# Substitutions in an antibody Fv against a bacterial secondary thiamine-phosphate synthase enzyme

Target sequence: MLRQATQRLDIATQGRGLIAFTDSVRNWLHGEHFTTGLLTVFCRHTSASLLIQENADPDVCRDLIRFFDVIAPEDETRYIHRAEGPDDMPAHIRSALTATQLSIPIVEGRLVLGTWQGLYLFEHRRAPHRREIVLHVIGE

Starting Fv: VH: QVQLQESGPGLVKPSETLSLTCTVSGGSVRSAILSWIRQPPGKGLEWIGYIQTIGTRNYNPSLRSRVTISVDTSKNQFSLKLSSVTAADTAVYYCAREYYGYSDDDPPEEIWGQGTMVTVSS VL: DIQMTQSPSSLSASVGDRVTITCQASQDVKKWLNWYQQKPGKAPKLLIYDASKLQTGVPSRFSGSGSGTDFTFTISSLQPEDIATYYCQQGNAGIYTFGLGTKVDIK

Predicted starting complex, target first:
Amino acid sequence: MLRQATQRLDIATQGRGLIAFTDSVRNWLHGEHFTTGLLTVFCRHTSASLLIQENADPDVCRDLIRFFDVIAPEDETRYIHRAEGPDDMPAHIRSALTATQLSIPIVEGRLVLGTWQGLYLFEHRRAPHRREIVLHVIGE
Amino acid sequence: QVQLQESGPGLVKPSETLSLTCTVSGGSVRSAILSWIRQPPGKGLEWIGYIQTIGTRNYNPSLRSRVTISVDTSKNQFSLKLSSVTAADTAVYYCAREYYGYSDDDPPEEIWGQGTMVTVSS
Amino acid sequence: DIQMTQSPSSLSASVGDRVTITCQASQDVKKWLNWYQQKPGKAPKLLIYDASKLQTGVPSRFSGSGSGTDFTFTISSLQPEDIATYYCQQGNAGIYTFGLGTKVDIK
Repeated sequence: MLRQATQRLDIATQGRGLIAFTDSVRNWLHGEHFTTGLLTVFCRHTSASLLIQENADPDVCRDLIRFFDVIAPEDETRYIHRAEGPDDMPAHIRSALTATQLSIPIVEGRLVLGTWQGLYLFEHRRAPHRREIVLHVIGE
Repeated sequence: QVQLQESGPGLVKPSETLSLTCTVSGGSVRSAILSWIRQPPGKGLEWIGYIQTIGTRNYNPSLRSRVTISVDTSKNQFSLKLSSVTAADTAVYYCAREYYGYSDDDPPEEIWGQGTMVTVSS
Repeated sequence: DIQMTQSPSSLSASVGDRVTITCQASQDVKKWLNWYQQKPGKAPKLLIYDASKLQTGVPSRFSGSGSGTDFTFTISSLQPEDIATYYCQQGNAGIYTFGLGTKVDIK
């Protein structure tokens, strides 16, 4: 019998960065006991996004942030949209180049993430924000 | 090393609310499955329910109308309230924490408190 | 609600004996079945999770098997320190139910 579950996550951010939330999702699923199914992770924002990325070396996250600073800089001469500050249009670009949602299978009661794969919220704005992520599972 | 300690009144009058707190040390209440279980004297274990900080709450259907479990992340504590108690609610009450870490290949971390006796009596 | 029928309610055996305890669920609980050991005056201790997986630090003489509705817990060679009450617990769909327990004594 297929069933469904949803959960909202409210993640506080302190400026640009990658915030891991793998533990919250994994432990939520261990409480709900889905054996086989599909998890959808959805970011309800246009200036923050999602990644599955290496969870072991923090320098990977630092290098990713530096890379996006290069390709979507806070250079207001490059953008028509400037009303919401110098980091707004860069945040939209970074979001457009990364993920709004992730789909992760559940097999034998587990997310199929590899040993080094973590779930990250990628905050693109400089100011602190609260970001809403929605989880949805369908399965048995 | 994670440790759990139950606290609260050992005696509660009938029709009142039983209230217990579990203090977690050496680990965080965040993300973990935080449970209450009870055991009447000489009898078996009865699961009461669990909470997770992300908002999930699941309660034993037979107790659901009387149970509230809550978590306070700032104090690293979680609590049980059981309303309208009777002598049948006399039991040892345990709190428990289950946590799944970085790898799905690892066993769960599961720790129970020592339990606290609550007697419901006039 | 899912009911758990645990058998026997009590047993006595000699040191070195093989001990078998069963649990039957009223509905399919998949693999979501745990086994706990409780010594007098102590909190329960998880021995087996997910029907057959051994928890950290648990001796290999303890084992579990089964899926769906029928589950078996075995102590391959009973030791004096195994005197306890044993409980199964199902957790399908996030709602948990314990069996009534099996008291194990040494003759």

The site spanned a helix (D23 to E32), the following H33 and T35, a loop around R110, and strand residues R3, Q7 and L9. Antibody residues are prefixed H: (heavy) or L: (light) and numbered sequentially along each chain; target residues have no prefix. All structures and binding changes were computed, not observed. Each mutant was built on, and compared with, the parent, meaning the best design so far.

## L:K31->H/L:W32->S/L:K53->Y

These substitutions were predicted to weaken binding greatly. L:K31 had hydrogen-bonded to the E108 backbone, while L:K53 lay near the like-charged R110. L:W32 had packed against H33 and G109 and bonded to H33 and T35. Serine cannot replace that broad ring, a plausible cost, but the mutant had no reliable pose to inspect.

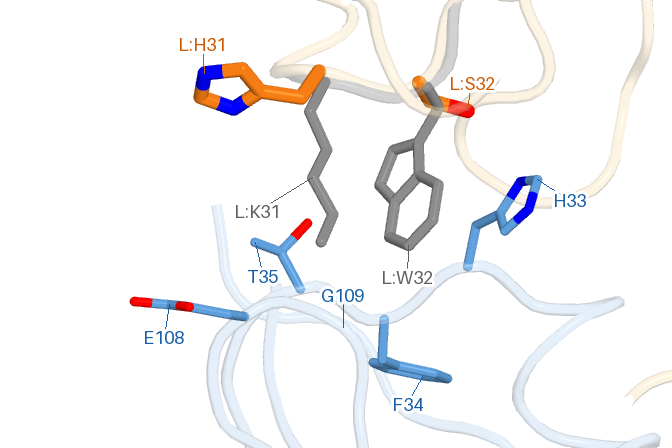
L:W32->S and L:K31->H overlaid on the parent's pose near H33, T35 and E108, with old side chains gray, new ones orange and target residues blue. Each close-up shows one of several predicted models, with close polar atoms joined by dashes; the text follows the consensus of the predictions, so the two can differ.

## H:I54->V/H:Y102->L/L:W32->F

This mutant's modelled complex appeared far less stable than the parent's, and its pose was uncertain. Valine shortened H:I54, which had nestled against Q7, L9 and W28, and phenylalanine lacked the hydrogen-bond donor of L:W32. H:Y102 had bonded to R26 through its backbone. No single cause could be assigned.

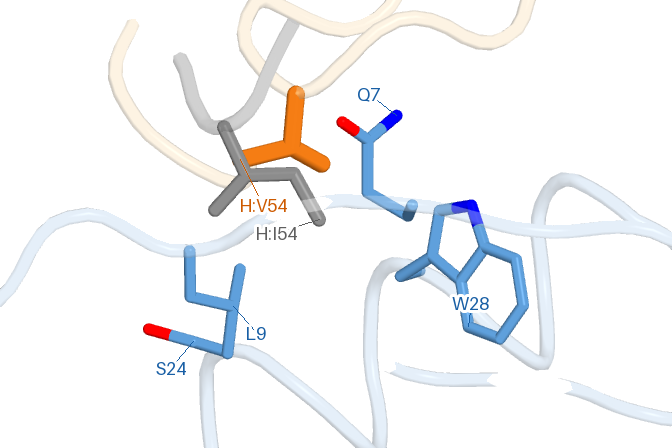
H:I54->V beside Q7, L9, S24 and W28.

## H:N58->I/H:Y100->W/H:G101->N

In predicted binding, this trio was a large step backward. H:N58 had only grazed E32, whereas H:Y100 had lain against R26, N27 and H30, and the H:G101 backbone had bonded to R26. Without a dependable pose, the contacts offered no explanation.

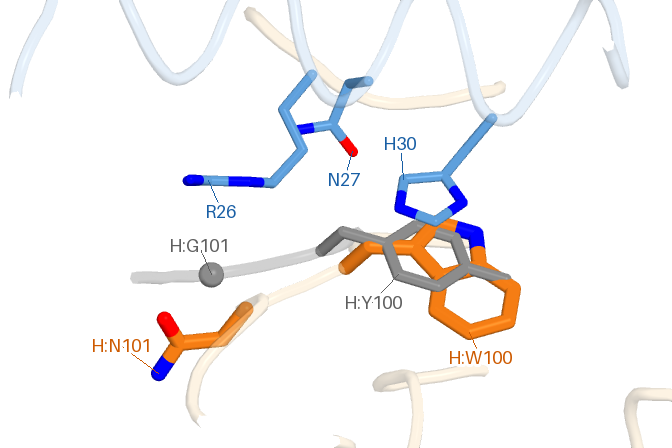
H:Y100->W and H:G101->N overlaid on the parent's pose near R26, N27 and H30.

## H:T56->S/H:D104->N/H:D106->E

Together these produced a predicted gain in binding and were carried forward. H:S56 gave up threonine's contacts with W28 but bonded to Q7 through its backbone. Neutral H:N104 exchanged the salt bridge to R26 for a hydrogen bond and reached the L111 backbone. Position H:106 made no lasting contact either way.

Nearby, H:E98 and H:Y100 gained bonds to H30, while H:D105 lost its salt bridge to R110. The new bonds may have outweighed the lost charge pairs.

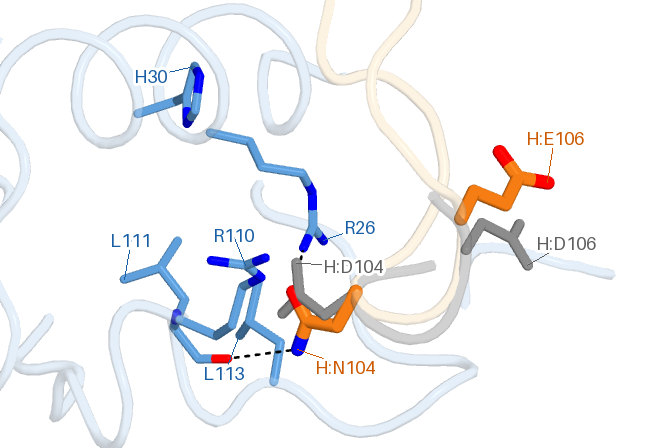
H:D104->N and H:D106->E with R26, H30, R110 and L111.

## H:S31->D/H:E110->H/L:A93->P

Relative to the new parent, this set seemed to strongly disfavor complex formation in the model, leaving no trustworthy pose. H:S31 had brushed D23, S24 and N27, H:E110 had no persistent contact, and L:A93 had rested against R3. Proline restricts the backbone and might have distorted CDR-L3, but it was not tested alone.

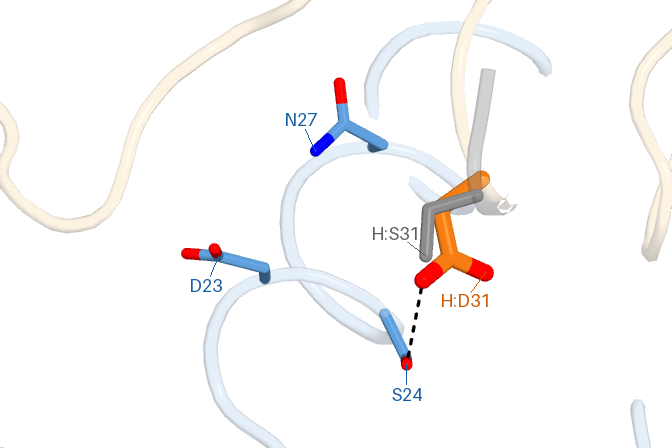
H:S31->D near D23, S24 and N27.

## H:Y99->F/H:Y100->W/H:G101->L

These CDR-H3 substitutions strengthened the predicted interaction and gave the next parent. H:F99 lost the hydroxyl's bond to D23 but still packed against D23 and N27. H:W100 lost tyrosine's bond to H30, yet spread across R26, N27 and H30 and added a backbone bond to R26. H:L101 kept glycine's backbone bond to R26.

H:S103 also bonded to R26 and H:D105 regained R110, while H:E98 released H30 and H:N104 released R110 and L111. Broader aromatic cover of the helix may have helped. Tryptophan alone was evidently not enough to explain its earlier trio's loss.

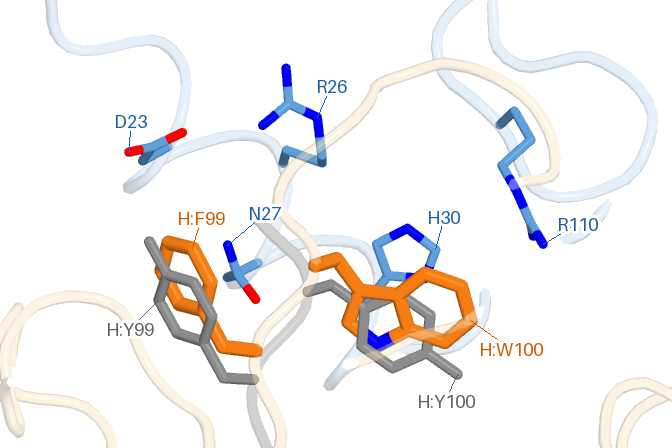
H:Y100->W and H:Y99->F with D23, R26, N27, H30 and R110.

## H:I33->L/H:Y102->V/L:D50->K

The predicted effect was much weaker binding, with no convincing pose. H:I33 had packed against H30 and G31, and the H:Y102 backbone had held R26. L:D50 had formed a salt bridge with R110, so lysine probably replaced attraction with repulsion, although the other substitutions could have contributed.

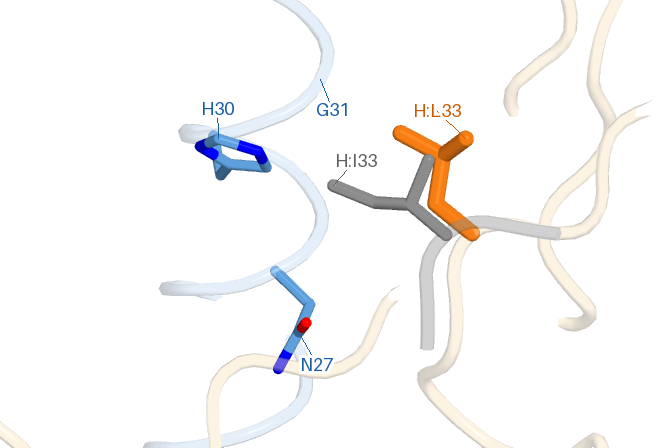
H:I33->L beside N27, H30 and G31.

## H:I54->V/H:L101->Q/L:A93->D

Carrying these, the computed complex appeared much less stable and could not be placed reliably. The original residues had contacted the Q7, L9 and W28 patch, R26, and R3, respectively. Valine at H:54 had now featured in two large losses, suggesting that the patch needed isoleucine's reach, though neither mutant isolated it.

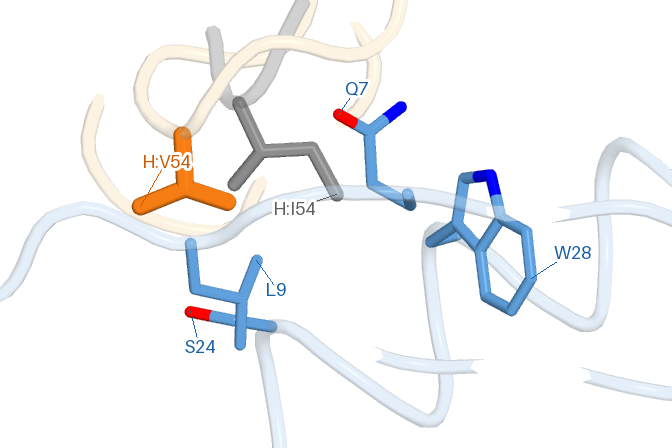
H:I54->V against Q7, L9, S24 and W28.

## H:S31->D

Alone, this CDR-H1 substitution was a predicted improvement in binding, and it was kept. Aspartate preserved serine's packing on D23 and hydrogen bond to S24, and added packing against S24. The closer fit apparently outweighed the like charge of D23. Its earlier trio's loss therefore probably arose from the accompanying substitutions or the different parent.

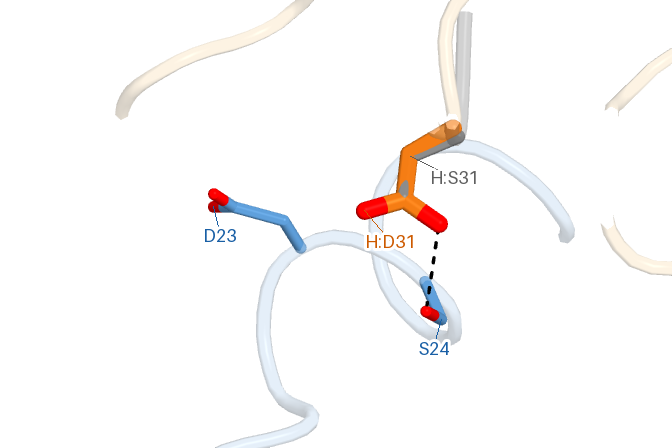
H:S31->D beside D23 and S24.

## H:Q52->L/H:E98->H/H:F99->A

Introduced into that parent, these produced a large predicted loss in binding and no credible pose. Leucine could not reproduce the H:Q52 side-chain bond to the N27 backbone, and alanine removed the ring lying on D23 and N27. H:E98 had only skimmed N27. Stripping support from N27 was a likely cause.

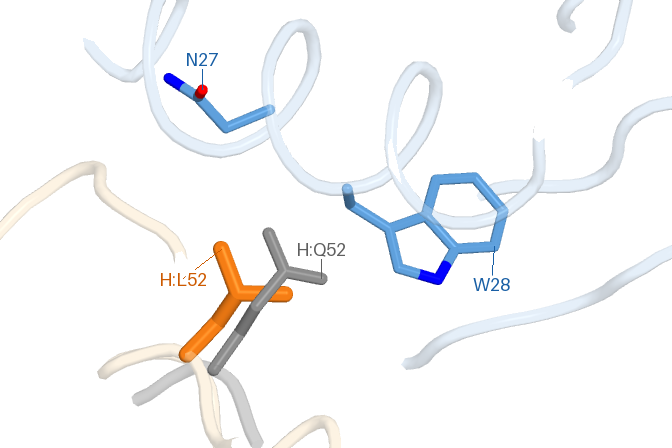
H:Q52->L near N27 and W28.

## H:W100->Q

In the model, this substitution sharply disfavored complex formation. Tryptophan had packed against R26, H30 and R110, with backbone bonds to R26 and N27; glutamine held no lasting contact. The antibody shifted, losing the backbone bonds from H:I54 and H:S56 to Q7 and from H:Y102 to R26. The large ring seemed to anchor the whole pose.

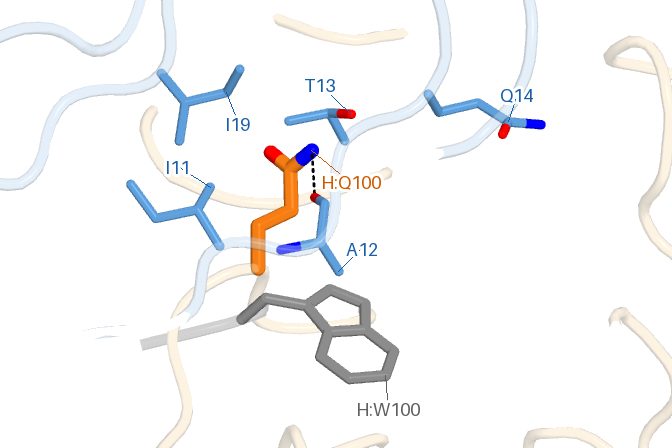
H:W100->Q, with the parent overlaid on the mutant's pose, and target residues I11, A12, T13, Q14 and I19.

## L:G94->L

This CDR-L3 substitution greatly weakened the predicted interaction. Glycine had lightly touched G31, E32 and H33. Leucine packed against E32, and H:I54 gained contact with S24, but H:Y50 lost its hold on G31 and H:S56 its bond to Q7. The added bulk probably pushed the heavy chain out of place.

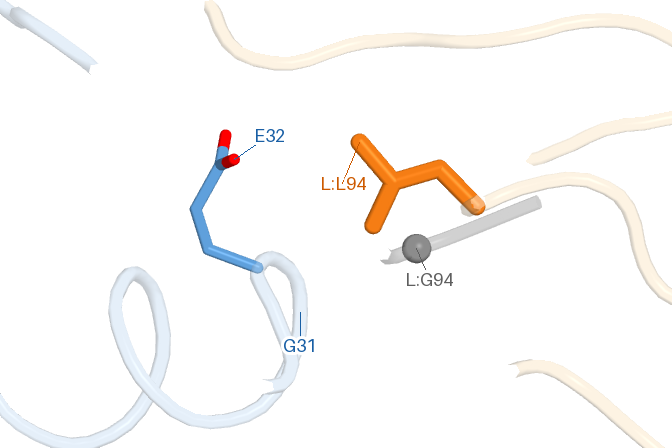
L:G94->L beside G31 and E32.

## H:Y50->S

Binding was predicted to fall steeply with this substitution, and no pose was dependable. Tyrosine had packed against G31 and hydrogen-bonded to its backbone. Serine retained a hydroxyl but was presumably too short to do either.

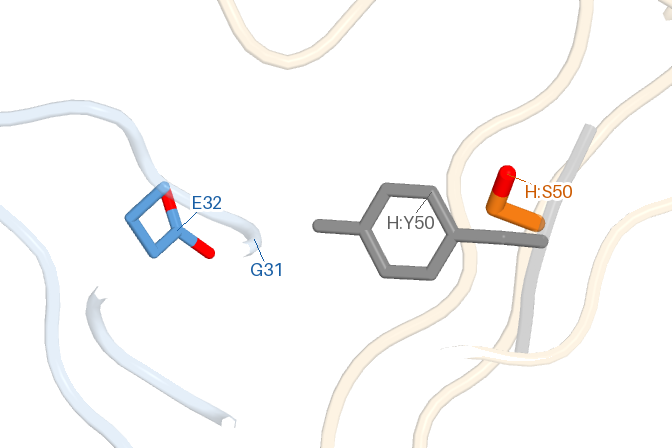
H:Y50->S overlaid on the parent's pose near G31 and E32.

## H:G55->E

With glutamate here, the modelled complex appeared far less stable, and its arrangement was unresolved. Glycine had scarcely touched Q7, so lost contacts explained little. CDR-H2 may have needed glycine's flexibility or small size beside the target strand.

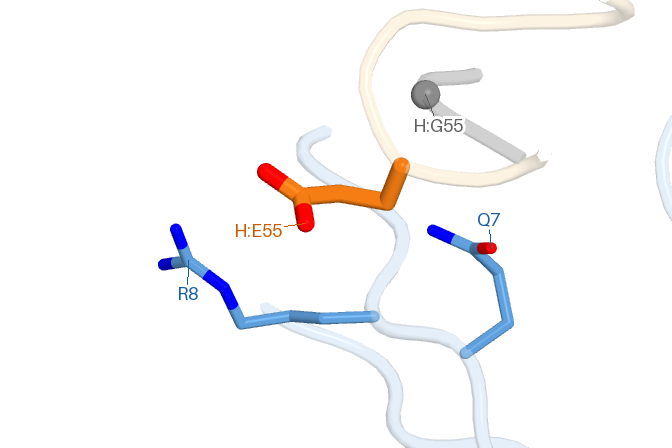
H:G55->E overlaid on the parent's pose near Q7 and R8.

## The resulting design and what the target wants

The best design carried H:S31->D/H:T56->S/H:Y99->F/H:Y100->W/H:G101->L/H:D104->N/H:D106->E, with an unchanged light chain. It had a confidently modelled interface and was predicted to bind far better than the start.

Final Fv: VH: QVQLQESGPGLVKPSETLSLTCTVSGGSVRDAILSWIRQPPGKGLEWIGYIQTIGSRNYNPSLRSRVTISVDTSKNQFSLKLSSVTAADTAVYYCAREFWLYSNDEPPEEIWGQGTMVTVSS VL: DIQMTQSPSSLSASVGDRVTITCQASQDVKKWLNWYQQKPGKAPKLLIYDASKLQTGVPSRFSGSGSGTDFTFTISSLQPEDIATYYCQQGNAGIYTFGLGTKVDIK

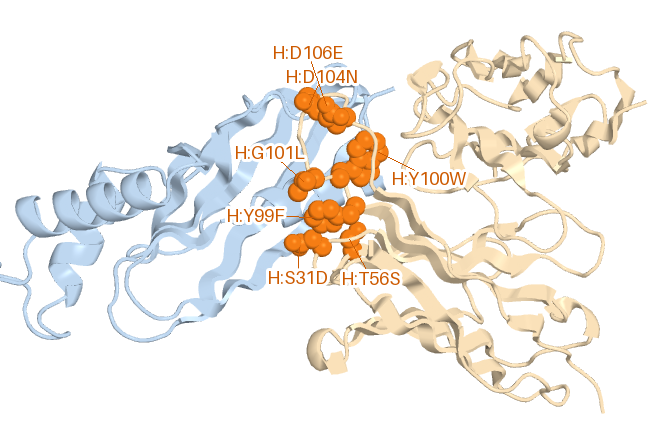
The final complex, with the target pale blue, the antibody pale orange and substituted side chains as orange spheres.

The predictions favored aromatic cover of the target helix: a large ring at H:100 over R26 and H30, and tyrosine at H:50 reaching G31. CDR-H3 backbone bonds held R26 and N27, and aspartate suited H:31 beside S24.

Less certainly, since they changed only in groups, the predictions favored a ring at H:99, glutamine at H:52 for N27, isoleucine at H:54 against L9 and W28, tryptophan at L:32 against H33, and aspartate at L:50 facing R110. The changes to avoid were shrinking the aromatic anchors, adding bulk at the glycines H:G55 and L:G94, and probably placing more positive charge near R110.